Student: The target is a hemerythrin-like protein from Rhodospirillales.

Target sequence: MLVWREAMSTGHAEIDKAQKQFIAHINQFETALRQSGPDTAIGLFLTGLYDQAAINFSREEKVQRESSFPFLDAHHREHRVLLDRLAGIQNQYQAMPHKADHGQLLQDLAGLIKDWVSHHMVQSDVMLRRYMPHHPPHQPARARP

Starting minibinder: SELRREYIKGIPKRMKLLYRLLRNAKKRYKKSKGKSKEEIAKAKAEVQLVKNTIQETKDTFKPVVEELQ

The two are predicted to dock like this:
Amino acid sequence: MLVWREAMSTGHAEIDKAQKQFIAHINQFETALRQSGPDTAIGLFLTGLYDQAAINFSREEKVQRESSFPFLDAHHREHRVLLDRLAGIQNQYQAMPHKADHGQLLQDLAGLIKDWVSHHMVQSDVMLRRYMPHHPPHQPARARP
Amino acid sequence: SELRREYIKGIPKRMKLLYRLLRNAKKRYKKSKGKSKEEIAKAKAEVQLVKNTIQETKDTFKPVVEELQ
């Protein structure tokens, strides 16, 4: 079970909320795998996920642009890679009969989730924090020599 | 406005997938009726999970659609 922690905060409330919702979605997926099996679990997890992720990434990119985030091109490429992988998984799932063996698809989806949480959220998204308007009071300065 | 429009365009695809899942879950429940109590309960819970998700999805998009009308 994954838990959102303050160390993951981007400094932006709506982006953080979307991350919390995605983690909750992953935890529900894991529960559905145990209780309902792979067809229902994968199907529920994928339902609306591409569209919601595209909306959330578009919001992030707008915030990055408005805050003059210096790594937005690299971050945008990460978004494209995640969305393309998700679309591929969704297409494969939709082509499968409901009785098909979901083993390989489950491995691909688990890999995507791991990369999304471990690399994109924990390492990449958190970089935005330094460029948000709300700043800790004890930030050493822009007064660097 | 564009983000809201994109959300609305995706509603038919989401509902189509969810009703496919419901149909398949109902088939598994029907087939479970000669099996263990645990298997029947699991299959029934699967149907209810999909039903709840359909209702939550409708509750989510209903205010958005009504606002445009």

All structures and outcomes here are a model's predictions, and none has been measured.

What does the binder substitution E46Q do?

Tutor: It makes binding far less likely, by the model. E46, on the binder's second helix, rests against target S36 and T40 and hydrogen-bonds to T40. With glutamine, the binder has no reliable placement. The two side chains are similar in size, so the carboxylate probably matters.

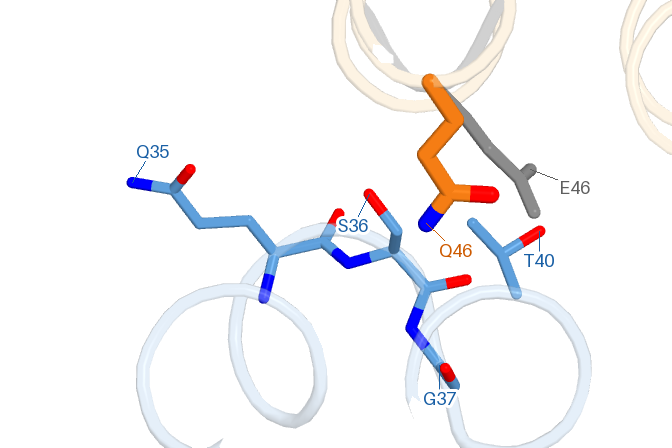
E46Q near target S36 and T40, with the old side chain gray, the new one orange and target residues blue. The close-ups each come from a single predicted structure, whose polar contacts are dashed; the description keeps to bonds found in a majority of the models.

Student: What about L3I, on the first helix?

Tutor: This candidate is predicted to bind better and becomes the best design so far. Leucine touches target I55 and S58, whereas isoleucine meets A54 and L83. Binder Y7 gains target Y50 and D51, and binder E6 forms a salt bridge to target R80, though binder R28 loses its bridge to target D39. Branching closer to the backbone may suit this shifted fit.

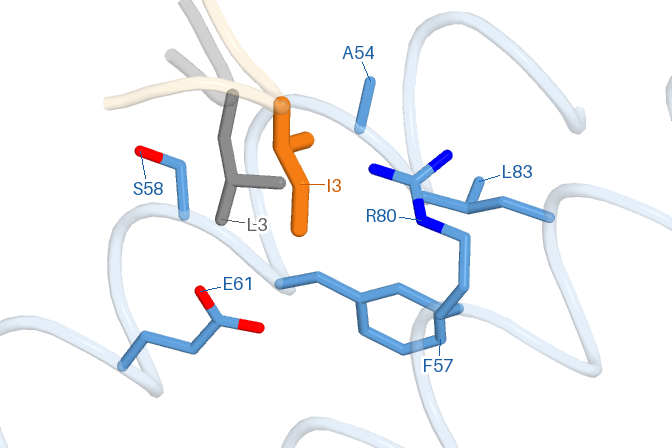
L3I beside target A54, S58 and L83.

Student: And I3F?

Tutor: Expect a weaker binder. Phenylalanine lies against target I55, S58 and R59, and the contacts just gained by binder E6 and Y7 disappear. The ring may be too bulky for isoleucine's spot.

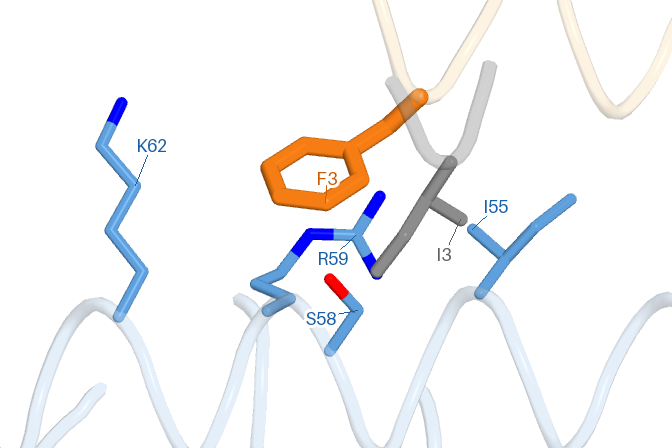
I3F beside target I55, S58 and R59.

Student: How does R14M fare?

Tutor: It is predicted to bind far worse. Binder R14 lies along target T47, Y50 and Q90 and forms a salt bridge with D51. Methionine is long but uncharged, so it cannot make that bridge, which may be why no convincing complex emerges.

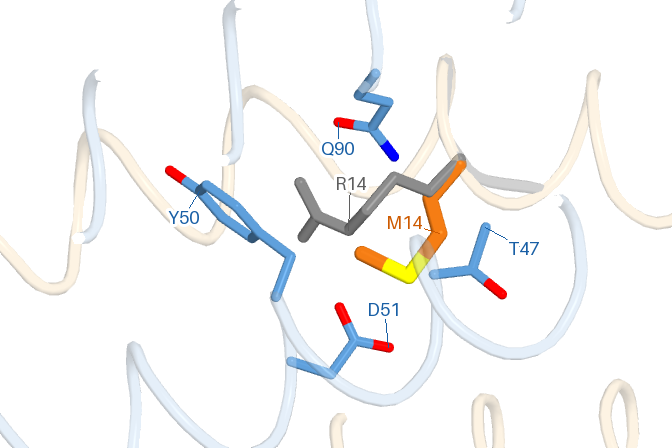
R14M among target T47, Y50, D51 and Q90.

Student: What happens with E6D?

Tutor: The model makes it more likely to bind, so D6 joins I3 in the best design so far. The shorter acid keeps the salt bridge to target R80. Binder I3 gains target F57 and binder R20 gains target Q94, while binder K42 leaves target Q35. The shorter link perhaps lets the helix settle differently.

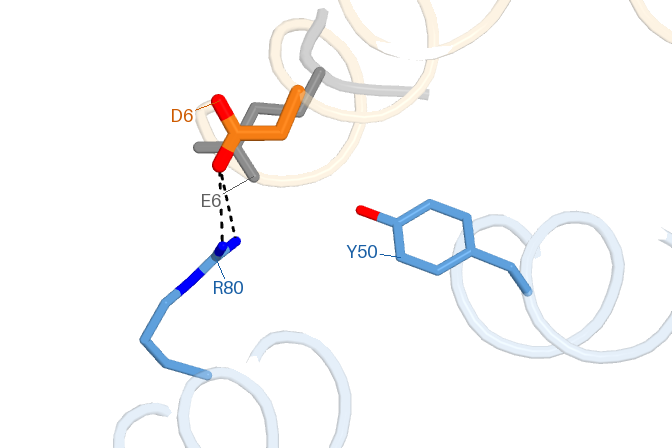
E6D near target Y50 and R80.

Student: And S1H, at the binder's tip?

Tutor: Predicted binding is worse. Serine only grazes target S58, and histidine only grazes target R80. Such faint contacts don't explain the decline.

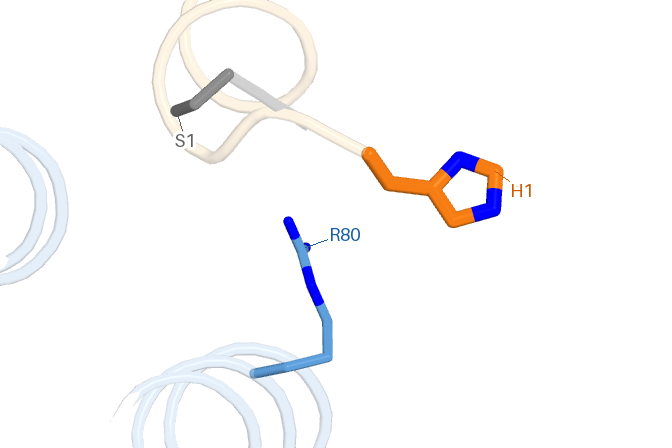
S1H near target R80.

Student: What does L18P do?

Tutor: It is expected to be a weaker binder. Proline touches target T47 as leucine does, and binder T53 and T57 also reach T47, but binder R14 loses it. Proline lacks the backbone hydrogen a helix uses for bonding, so it may distort the first helix.

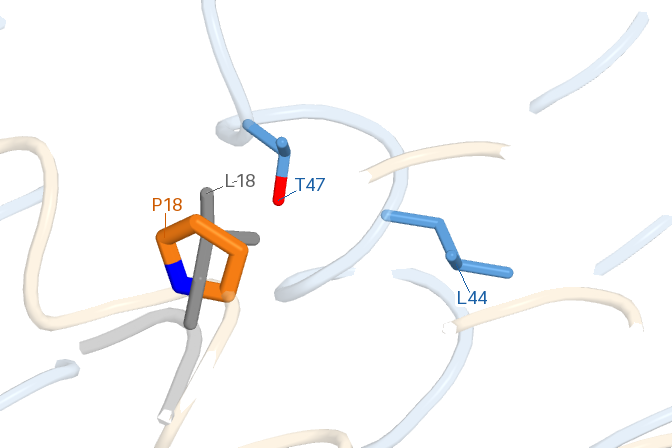
L18P beside target L44 and T47.

Student: And L18H?

Tutor: That candidate is far less likely to bind, by the model. Leucine's contact with target T47 gives way to an uncertain placement of the whole binder. A polar ring probably suits this spot poorly compared with a nonpolar, helix-friendly leucine.

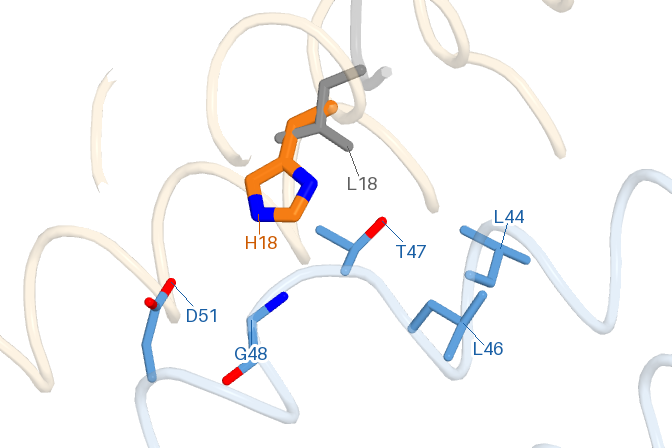
L18H near target L44, T47 and D51.

Student: How about I3E?

Tutor: It is predicted to bind far worse. Isoleucine's contacts with target A54, F57 and L83 are exchanged for I55 and a salt bridge to R59. Binder Y7, K13 and R14 lose contacts too. New charge pairing apparently cannot repay leaving the hydrophobic patch.

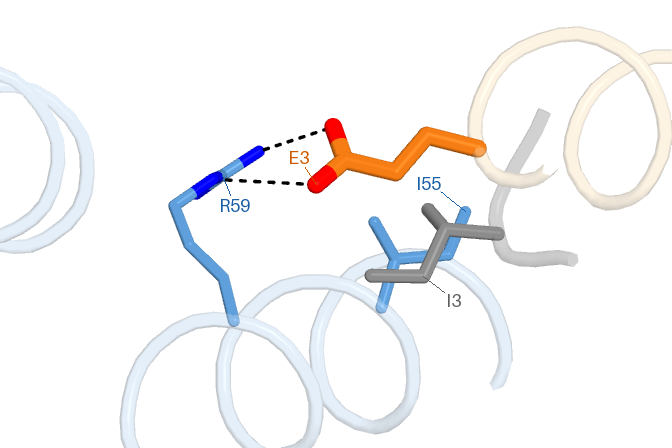
I3E beside target I55 and R59.

Student: What comes of R4L?

Tutor: A stronger binder is expected, and L4 is carried forward with I3 and D6. Arginine merely brushes target S58, while leucine sits against both I55 and S58. Binder Y7 also reaches target I55, although the contacts of binder I3 with target F57 and binder R20 with target Q94 loosen. Covering the nonpolar I55 plausibly supplies the gain.

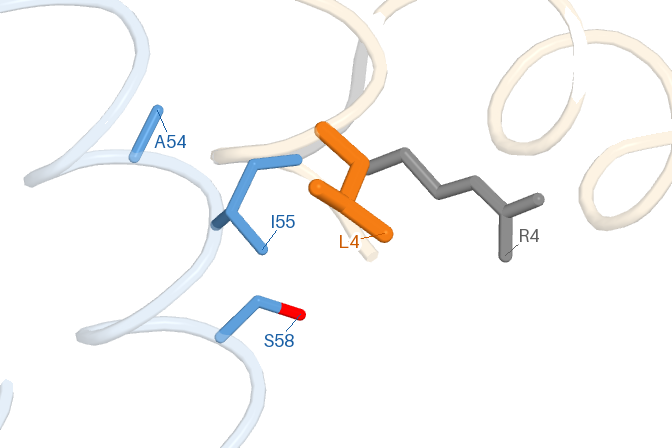
R4L beside target A54, I55 and S58.

Student: And E56K, on the second helix?

Tutor: By the model, binding becomes less likely. Neither side chain holds a lasting contact with the target. Binder I3 regains target F57 and binder Y7 loses target I55, so the charge reversal may act indirectly.

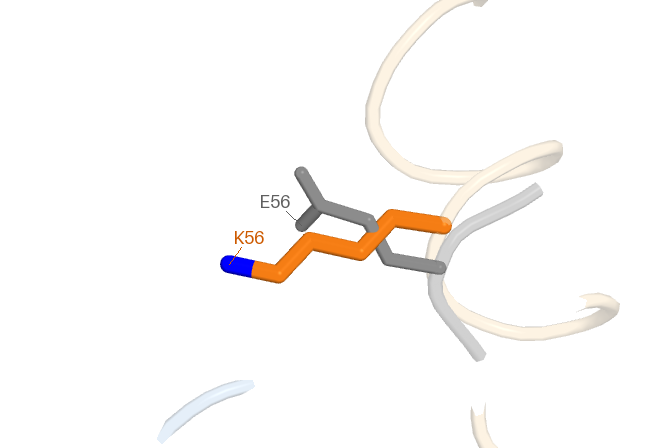
E56K, with no target residue close enough to draw.

Student: What about R14H?

Tutor: Expect a far weaker binder, with no dependable pose. Histidine is shorter than arginine and mostly neutral, so it probably cannot span target T47, Y50 and Q90 while pairing with D51.

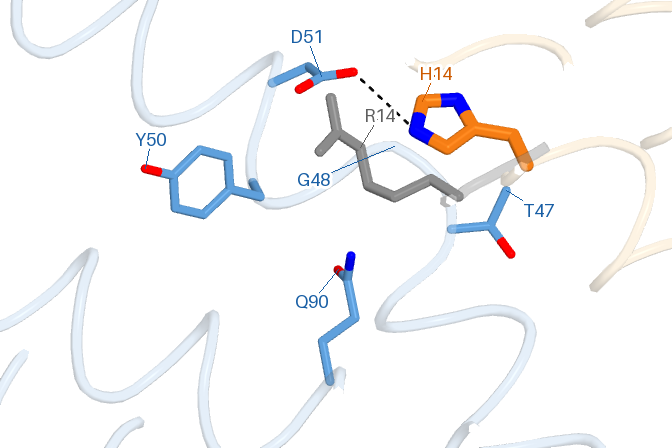
R14H among target T47, Y50, D51 and Q90.

Student: How does N24T do?

Tutor: Predicted binding is far worse. Asparagine skims target H98, threonine has no consistent partner, and binder Y7 loses target I55. These modest changes don't account for so large a drop.

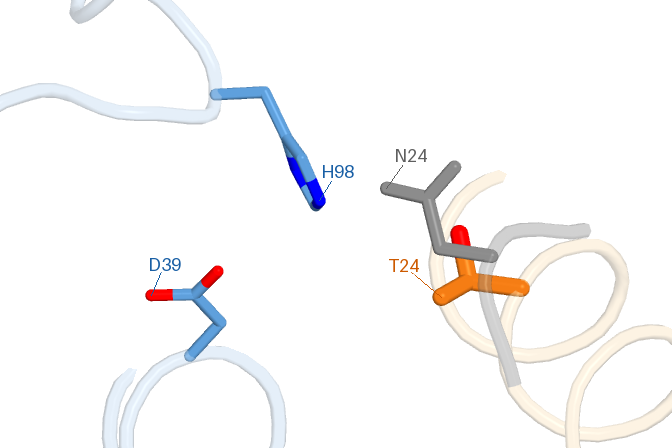
N24T near target D39 and H98.

Student: And R14F?

Tutor: It is far less likely to bind, according to the model, which cannot place it with confidence. Phenylalanine offers surface for target Y50 but no charge for D51. Together with methionine and histidine, it suggests that this site needs arginine's reach and positive charge.

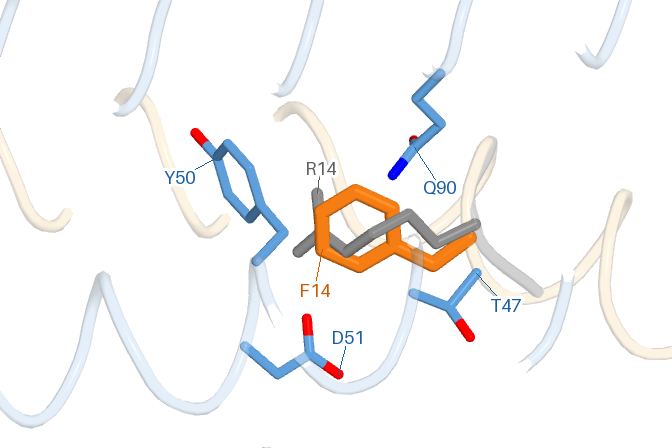
R14F among target T47, Y50, D51 and Q90.

Student: What does V64M do?

Tutor: It is predicted to bind far worse. Valine hardly reaches target I55. Methionine settles against it, but binder L4 and Y7 both lose it. The longer side chain may displace more useful partners, a cost apparently not offset by binder Y7's new hydrogen bond to target D51.

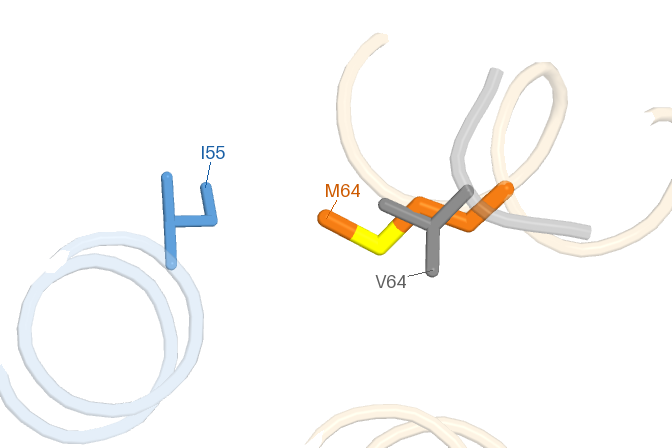
V64M beside target I55.

Student: How about E67L?

Tutor: A far weaker binder is expected. Binder E67 has no persistent target contact, yet with leucine the complex becomes uncertain. The contacts offer no explanation.

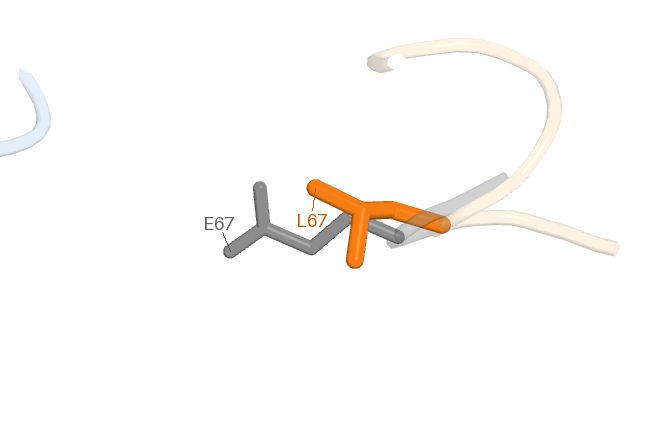
E67L, with no target residue near enough to show.

Student: And T53K?

Tutor: Binding is far less likely, by the model. Both side chains touch target L44, but binder L17 loses target T47. A long, charged lysine may fit badly beside that hydrophobic leucine.

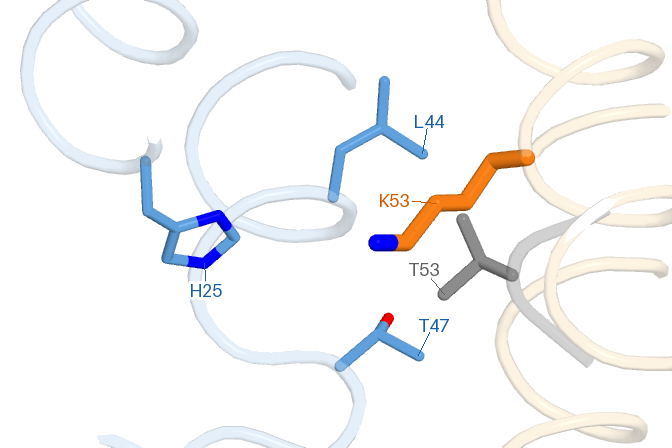
T53K near target H25, L44 and T47.

Student: Which design is best overall?

Tutor: The one carrying L3I+R4L+E6D, which is predicted to bind far better than the start.

Its sequence: SEILRDYIKGIPKRMKLLYRLLRNAKKRYKKSKGKSKEEIAKAKAEVQLVKNTIQETKDTFKPVVEELQ

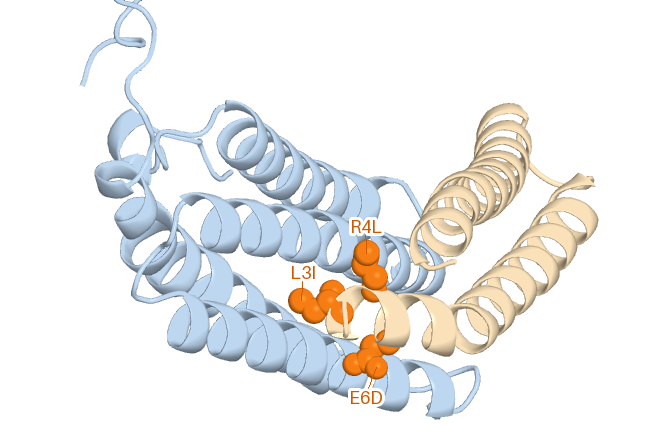
The final complex, with the target pale blue, the binder pale orange and the side chains of L3I+R4L+E6D as orange spheres.

Student: What does this target want from a binder?

Tutor: The predictions favor medium-sized nonpolar side chains early in the first helix: I3 against target A54 and L83, and L4 against target I55 and S58. Beside them, the binder's aromatic Y7 covers target Y50, D51, A54 and I55. Aspartate is preferred to glutamate at binder position 6, although in the final complex it is binder E2 that pairs with target R80.

In the middle, they favor binder R14, bridging to target D51, and leucine at position 18 against target T47. Binder L21, L49, V50 and the small T53 gather around target L44, and binder E46 and R28 hydrogen-bond to target T40. Binder K13, L17 and R20 engage target Q94, though no substitution tests them.

The predictions disfavor replacing binder R14, neutralizing E46, a ring or an acid at position 3, proline or histidine at 18, lysine at 53, and a longer side chain at 64 competing for target I55. They also caution against treating positions with little target contact as free to change, since the substitutions at 1, 24, 56 and 67 all weaken predicted binding.